The starting design is a 78-residue minibinder directed at an SRPBCC family protein from an unclassified Pedobacter.

Target: MKTVESIKRTLTLNAPKEKVWEVLTKDEYTREWYKEFSEGSHAKSDWREGSKITFQDLSGQGIIGVITVLQPHEHLEFRYNGILNKGVEDFESEEAVAVKGFKELYLIKETDGVCTLKIESDMNEEYVQMMEEAWDRALKVLKTLAEG

Starting binder: FPFYLFMSEEARKAFRALYKKLKKIFRTYVKLGKSDAELFKAARRVIRRTAKRLRSLGVKLSKNYAKSILKYFRRRRR

The predicted pose of the binder on its target:
Amino acid sequence: MKTVESIKRTLTLNAPKEKVWEVLTKDEYTREWYKEFSEGSHAKSDWREGSKITFQDLSGQGIIGVITVLQPHEHLEFRYNGILNKGVEDFESEEAVAVKGFKELYLIKETDGVCTLKIESDMNEEYVQMMEEAWDRALKVLKTLAEG
Amino acid sequence: FPFYLFMSEEARKAFRALYKKLKKIFRTYVKLGKSDAELFKAARRVIRRTAKRLRSLGVKLSKNYAKSILKYFRRRRR
Repeated sequence: MKTVESIKRTLTLNAPKEKVWEVLTKDEYTREWYKEFSEGSHAKSDWREGSKITFQDLSGQGIIGVITVLQPHEHLEFRYNGILNKGVEDFESEEAVAVKGFKELYLIKETDGVCTLKIESDMNEEYVQMMEEAWDRALKVLKTLAEG
Repeated sequence: FPFYLFMSEEARKAFRALYKKLKKIFRTYVKLGKSDAELFKAARRVIRRTAKRLRSLGVKLSKNYAKSILKYFRRRRR
């Protein structure tokens, strides 16, 4: 079934937008808060708008997408189009097709050294409630890193 | 992230079966006018029966999952 729901969060971060951007995009930071989703999770990308991005854990399971918006310090957006299964790319299975077009959105706005970070992450409705606690744990780490 | 895709196919299948059972229990108990306490107790029982299998597949549900999913179903009923 193709019912899509989104996890939505808004954080207030006592940090400049440049630091918040680093926490969202630099491997040394993303590995720290991604691990709340799955151990060893990391991104691979050249970080250019229109480029491929993959996210995978230690087992080689993961997701594949495209960076659809990259506006430094303001707007980061991915659209998913496939999955990784033990390191092998899969764009055609039922699971892969089901995530095609799912959005992940990060918006940063800064006023006087304080940022608002808006996050939206699409997923299959069946999993939303299971995923909410992991996001909450991950966002606590993200906040600590940004404000550190 | 739709990071449930890091779960195995078997784990995802087991979880979807649990989700369907919980949704059916919710609809049935609301139709029968059961109390929130009765509904919560029934949901926890079903989760407990599935939890061992999910754990063996690498999936650990929060102890708050019953409350969270029932709240979600109430929101969506409208």

All structures and binding effects here are computed, and none is measured.

The binder's N-terminal loop, Phe1 to Met7, lies against a largely hydrophobic target surface that includes Phe37, Phe55, Ile63, Tyr80 and Met131. Binder helix 1 meets target Glu95, Glu126, Tyr127 and Met130, while helix 3 runs past target Gln129 toward Glu5. Each mutant is compared with the parent, the best design so far, and its swaps carry forward only if it becomes the new parent.

## Mutant 1: Y19R/V59I

Binder Tyr19, in helix 1, rests on target Glu126, and loop residue Val59 grazes target Met130. Per the model, Y19R/V59I probably leaves recognition of the target intact. Arg19 adds a hydrogen bond to the Glu126 backbone, and Ile59 stays peripheral. Losses elsewhere, including binder Arg12's salt bridge to target Glu95, may offset the gain.

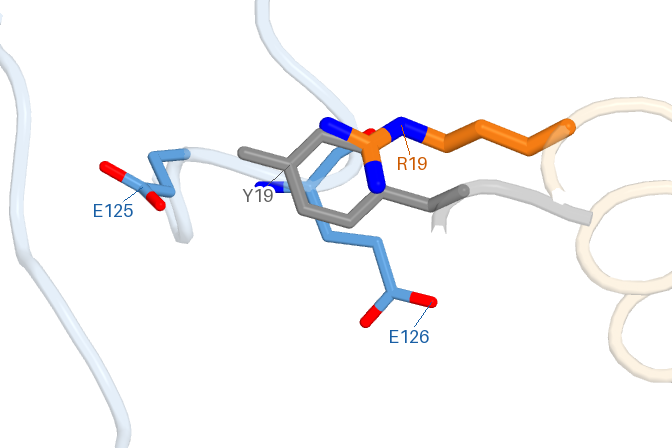
Y19R near target Glu125 and Glu126, with the old side chain gray, the new one orange and target residues blue. Dashes in these pictures mark polar contacts in a single prediction; the text counts only contacts that most of the models share.

## Mutant 2: P2L

Pro2, in the binder's N-terminal loop, sits against target Ile63 and Tyr80. P2L is expected to leave binding as is. Leucine keeps both partners and also reaches target Val99 and Met123, so extra hydrophobic contact here appears to bring little by itself.

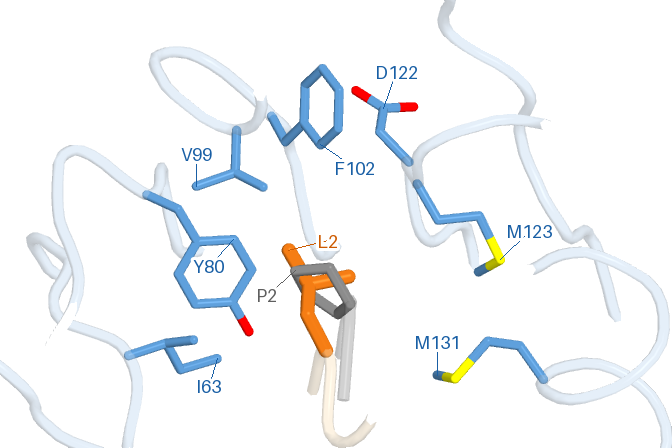
P2L among target Ile63, Tyr80, Val99 and Met123.

## Mutant 3: P2S/F6L

Binder Pro2 touches target Ile63 and Tyr80, while Phe6, in the same loop, meets target Ser38, Phe55, Asp57, Gln61 and Gly62. P2S/F6L is predicted to reduce affinity. Ser2 trades proline's packing for a hydrogen bond to the target Asp122 backbone, and Leu6 loses Phe55 and Gln61. Either loss of packing could be responsible.

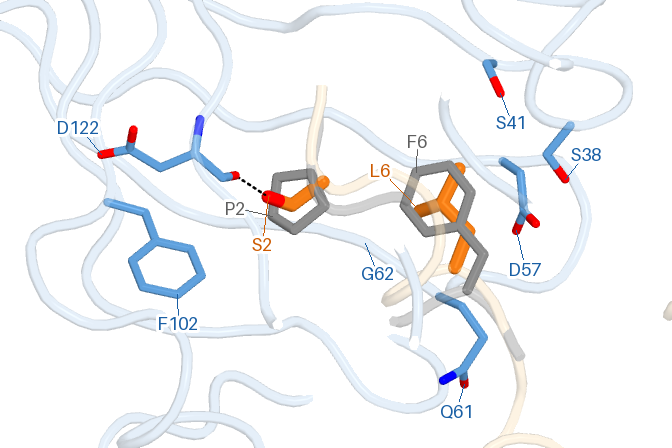
P2S and F6L with target Ser38, Asp57, Gln61 and Asp122.

## Mutant 4: Y4V/M7Y

In the binder loop, Tyr4 contacts target Met123, Asn124, Tyr127 and Met131 and hydrogen-bonds to the Asn124 backbone; Met7 touches target Met130. With Y4V/M7Y, the binder is modelled to bind about as strongly as the parent. Val4 gives up Asn124 but reaches Met130, and Tyr7 adds contact with Tyr127. The swaps may compensate for each other, or each may simply be tolerated.

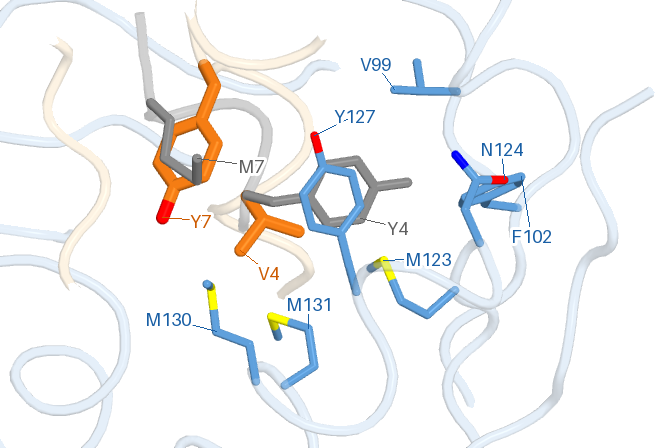
Y4V and M7Y beside target Met123, Asn124, Tyr127, Met130 and Met131.

## Mutant 5: F6V/F15Y

Binder Phe6 occupies the site around target Phe55 and Asp57, and Phe15, in helix 1, leans on target Tyr127 and Met130. Given F6V/F15Y, predicted binding drops. Tyr15 keeps the same partners, whereas Val6 retains only target Asp57 and Gln61. The lost ring at position 6 is the likelier cause, though the paired swaps leave this unproven.

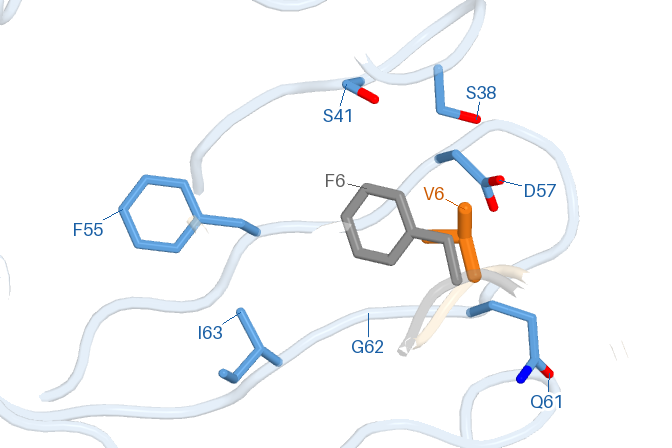
F6V with target Ser38, Phe55, Asp57 and Gln61.

## Mutant 6: Y19F/V59I

Binder Tyr19 lies on target Glu126, with Val59 at the fringe of target Met130. The Y19F/V59I mutant's computed grip is no tighter or looser than before. Phe19 contacts target Glu125 and Glu126, and Ile59 has no lasting partner. The hydroxyl at position 19 seems dispensable in this parent.

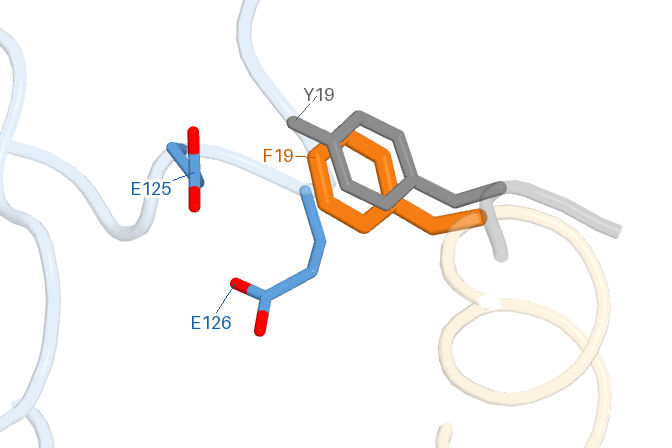
Y19F next to target Glu125 and Glu126.

## Mutant 7: Y4G

This swap removes the binder side chain that lies among target Met123, Asn124, Tyr127 and Met131. According to the model, Y4G probably preserves recognition of the target. Gly4 only brushes Tyr127, but neighbouring binder Phe3 leaves target Phe37 and picks up Val99, Asn124 and Tyr127. The loop may be rearranging to cover the vacancy.

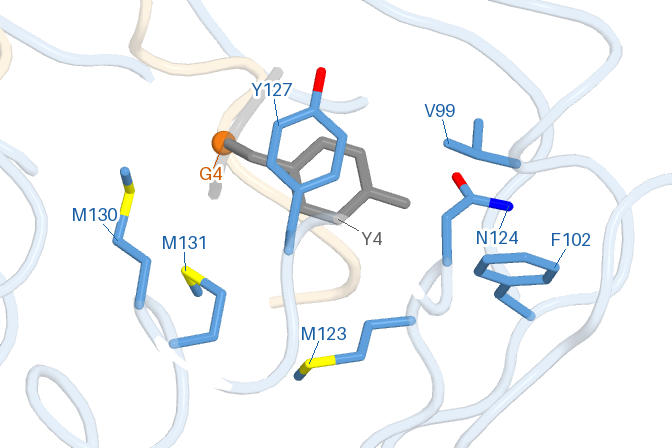
Y4G among target Val99, Met123, Asn124, Tyr127 and Met131.

## Mutant 8: I69Q

Ile69, in binder helix 3, rests against target Gln129. I69Q is expected to leave binding about where it is. Glutamine keeps that contact, suggesting that this polar partner does not require a hydrophobic neighbour.

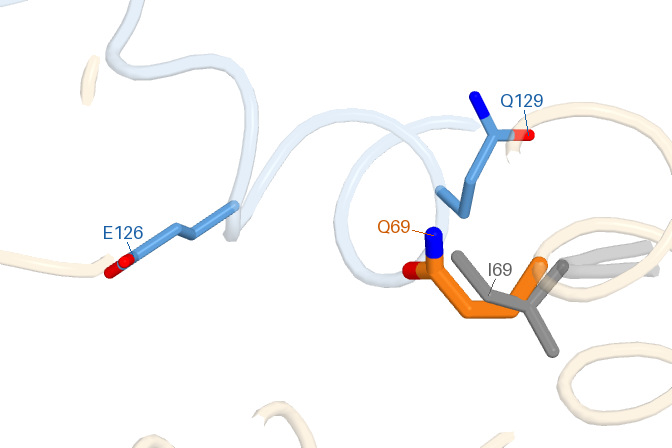
I69Q near target Glu126 and Gln129.

## Mutant 9: Y72R

Binder Tyr72, a turn further along helix 3, also touches target Gln129. In the modelled complex, Y72R is an affinity-neutral change. Arg72 keeps Gln129, adds target Val128 and forms a salt bridge with target Glu5. An exposed charge pair competes with water, which may explain the lack of net benefit.

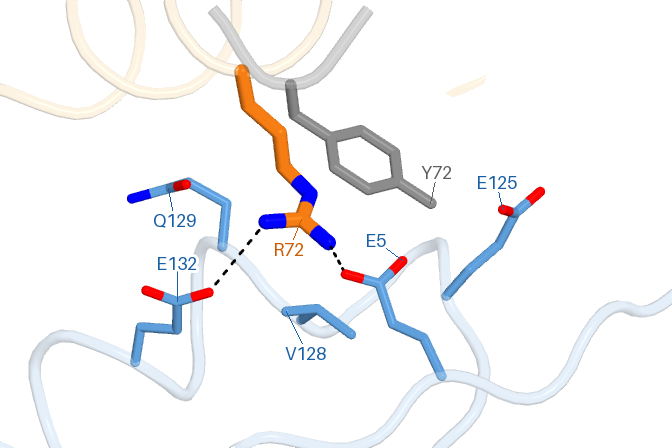
Y72R with target Glu5, Val128 and Gln129.

## Mutant 10: F6Y

Binder Phe6 is surrounded by target Ser38, Phe55, Asp57, Gln61 and Gly62. With F6Y, the binder is predicted to bind more strongly, and this mutant becomes the parent. Tyr6 keeps those neighbours, adds target Ser41, Gln56 and Ile63, and hydrogen-bonds to Ser41. A ring with a polar tip appears to suit this partly polar site.

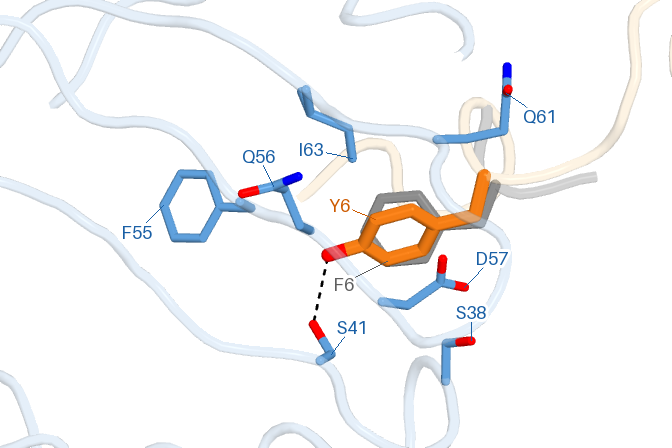
F6Y among target Ser38, Ser41, Phe55, Gln56 and Asp57.

## Mutant 11: Y19N/Y72N

In the new parent, binder Tyr19 lies on target Glu125 and Glu126, and Tyr72 on target Glu5 and Val128; they hydrogen-bond to Glu125 and Glu5 respectively. Given Y19N/Y72N, computed binding drops steeply. Asn19 scarcely reaches Glu126, and Asn72 bonds to target Gln129 instead. Asparagine is probably too short to stand in for these tyrosines, though each swap's share is unclear.

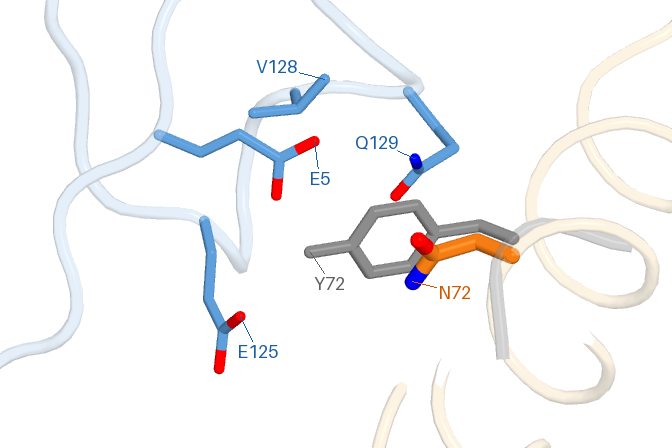
Y72N with target Glu5, Glu125, Val128 and Gln129.

## Mutant 12: F3H

Binder loop residue Phe3 contacts target Phe37, Met130, Met131 and Ala134. The F3H mutant's predicted grip is tighter than before, so it becomes the parent, with F6Y retained. Histidine is smaller and more polar but touches the same residues, so the contacts do not explain the gain.

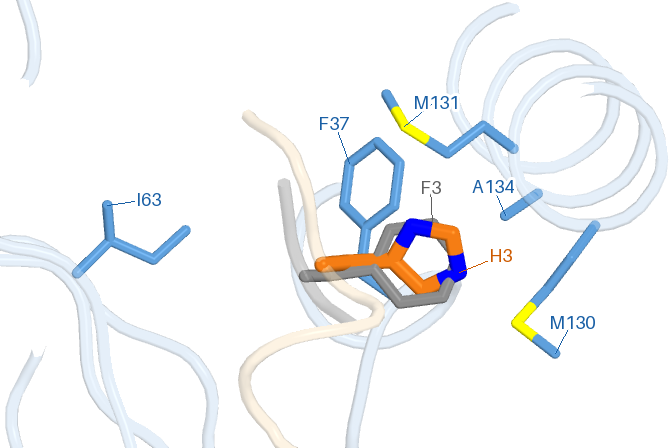
F3H beside target Phe37, Met130, Met131 and Ala134.

## Mutant 13: F1N/Y6F

Binder Phe1 nestles among target Tyr34, Phe37, Phe55, Ile63 and Tyr80, with backbone hydrogen bonds to target Glu104 and Ser121. Binder Tyr6 bonds to target Ser41. Per the model, F1N/Y6F probably impairs recognition severely. Asn1 keeps only Tyr34, Phe55 and the Glu104 bond, Phe6 cannot bond to Ser41, and binder His3 loses much of its packing. Reversing a favorable swap and placing a small amide among hydrophobic residues plausibly both contribute.

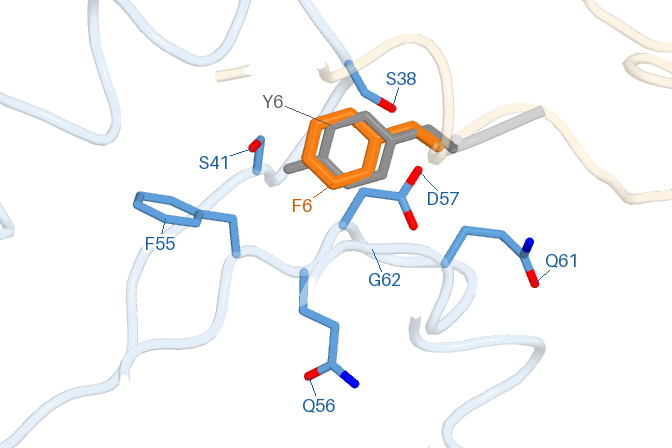
Y6F with target Ser38, Ser41, Phe55 and Asp57.

## Mutant 14: I69A

Binder Ile69 still has target Gln129 as its partner. I69A is expected to weaken binding greatly. Ala69 hardly reaches Gln129, and the N-terminal loop's contacts shift, with binder Phe1 losing target Tyr34 and Phe37. Since glutamine is tolerated here in an earlier parent, size may matter more than hydrophobicity, although the local change alone does not explain so large an effect.

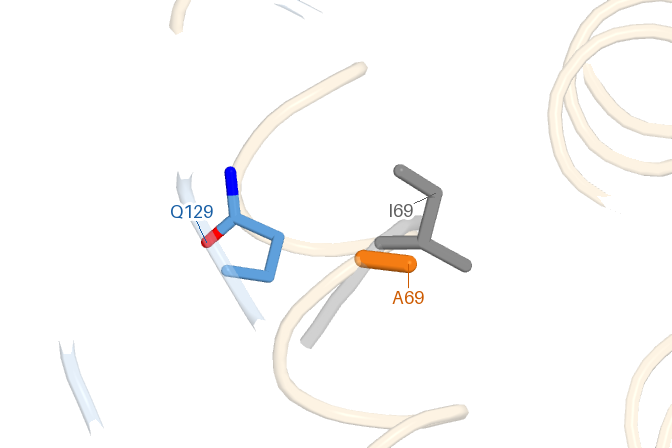
I69A opposite target Gln129.

## Mutant 15: L5Y/R16E

Binder loop residue Leu5 touches target Ile63, Ile83 and Val99. Arg16, in helix 1, forms a salt bridge with target Glu95 but sits near the like charge of target Lys2. L5Y/R16E is predicted to enhance affinity, and both swaps pass into the parent.

Tyr5 keeps Ile83 and Val99 and hydrogen-bonds to the Glu95 backbone. Glu16 forms a salt bridge with Lys2, contacts target Glu126 and hydrogen-bonds to target Tyr127. The new hydrogen bonds, the switch from repulsion to attraction, or both may help; neither swap is tested alone.

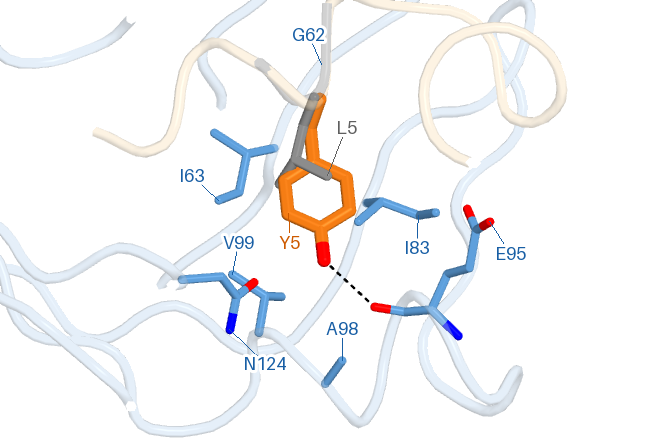
L5Y near target Ile63, Ile83, Glu95 and Val99.

## Mutant 16: Y72N

Binder Tyr72 hydrogen-bonds to target Glu5 and lies against target Val128 and Gln129. With Y72N alone, the binder is modelled to bind more weakly than the parent. Asn72 retains only Gln129. Both tyrosine and the tolerated arginine can extend to Glu5 and Val128, so reach is probably what asparagine lacks.

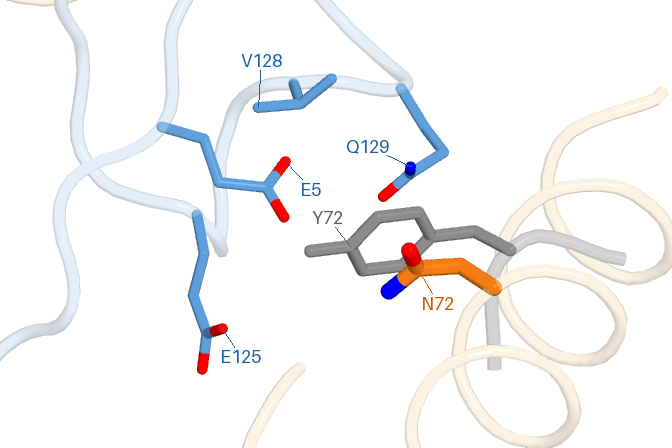
Y72N beside target Glu5, Val128 and Gln129.

## Mutant 17: K13E

Lys13, in binder helix 1, makes no persistent contact with the target. Given K13E, predicted binding falls. Glu13 has no steady partner either, so direct contacts give no explanation. One possibility is that added negative charge is unfavorable near acidic target residues such as Glu95.

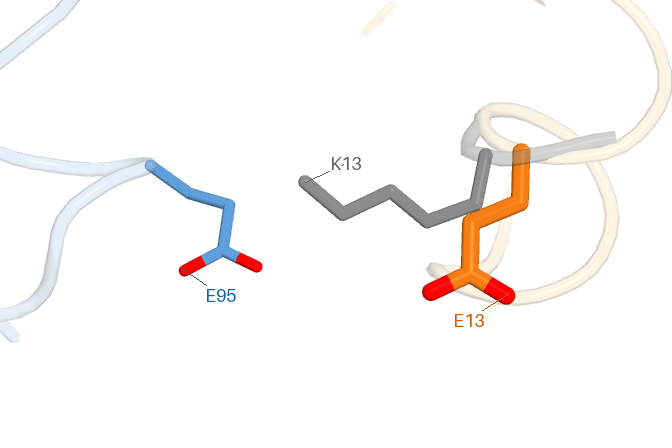
K13E and target Glu95.

## Mutant 18: F1M

In this parent, binder Phe1 contacts target Phe37, Phe55 and Tyr80, with backbone hydrogen bonds to target Glu104 and Ser121. The F1M mutant's computed grip is looser than before. Met1 keeps those bonds but exchanges Phe37 for target Ile63, while binder His3 loses target Met130 and Met131. A flexible chain may seat the loop less well than a rigid ring.

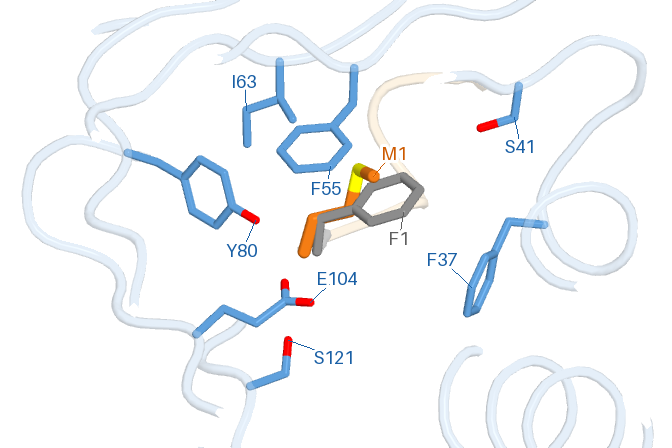
F1M among target Phe37, Phe55, Ile63, Tyr80, Glu104 and Ser121.

## Mutant 19: Y4F

Binder Tyr4 contacts target Met123, Asn124, Tyr127 and Met131, and now hydrogen-bonds to both the backbone and side chain of Asn124. Per the model, Y4F probably impairs recognition by a large margin. Phe4 loses those bonds and the Met131 contact.

The hydroxyl seems important here, yet valine (alongside M7Y) and glycine are tolerated in the starting design. Perhaps the altered loop depends more on these bonds, or a small residue permits rearrangement that a bulky, unbonded ring prevents.

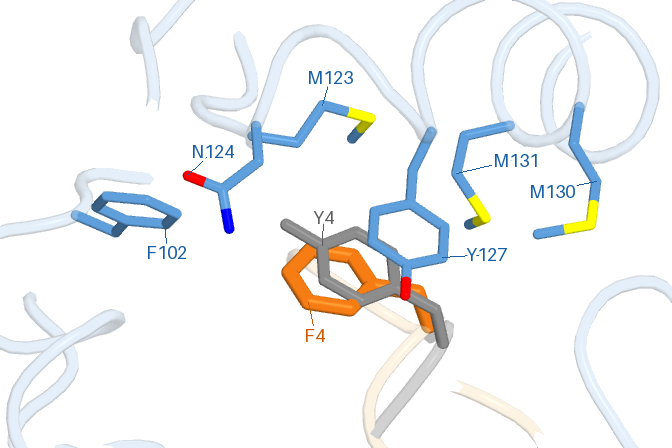
Y4F beside target Met123, Asn124, Tyr127 and Met131.

## What the target wants

The best design overall is mutant 15, which carries F3H/L5Y/F6Y/R16E. It is predicted to bind far better than the start, and its interface is modelled with confidence.

Final binder: FPHYYYMSEEARKAFEALYKKLKKIFRTYVKLGKSDAELFKAARRVIRRTAKRLRSLGVKLSKNYAKSILKYFRRRRR

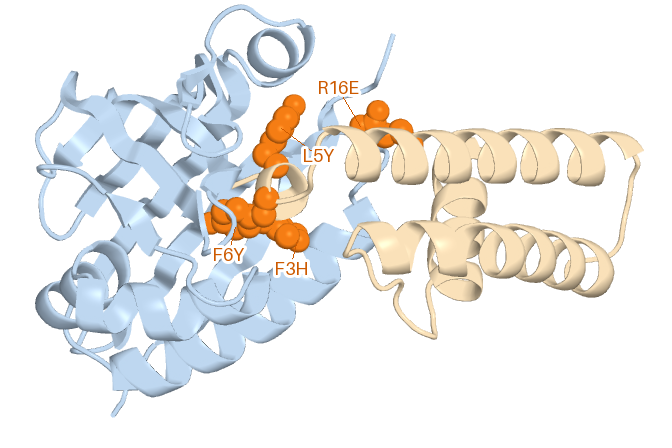
The whole final complex, with the target pale blue, the binder pale orange and the side chains changed by F3H/L5Y/F6Y/R16E as orange spheres.

The predictions favor an interface carried by an aromatic N-terminal binder loop. Position 1 prefers phenylalanine against target Phe37, Phe55 and Tyr80, position 2 accepts proline or leucine, and position 3 does better with histidine than phenylalanine. Tyrosines at positions 4, 5 and 6 combine packing with hydrogen bonds to target Asn124, Glu95 and Ser41 respectively, with single swaps supporting Tyr6 and, in the final loop, Tyr4.

On the binder's helices, the predictions favor side chains that reach the target's polar surface: tyrosine or arginine at 72 toward target Glu5, isoleucine or glutamine at 69 against target Gln129, and tyrosine, phenylalanine or arginine at 19 over target Glu126. Glutamate at 16, facing target Lys2, is favored in combination with binder Tyr5.

The predictions argue against replacing the ring at binder position 1, removing the hydroxyl alone from Tyr4 or Tyr6, shortening 69 to alanine or 72 to asparagine, and placing glutamate at 13. Aliphatic side chains at position 6 also look unfavorable, although that evidence comes only from paired swaps.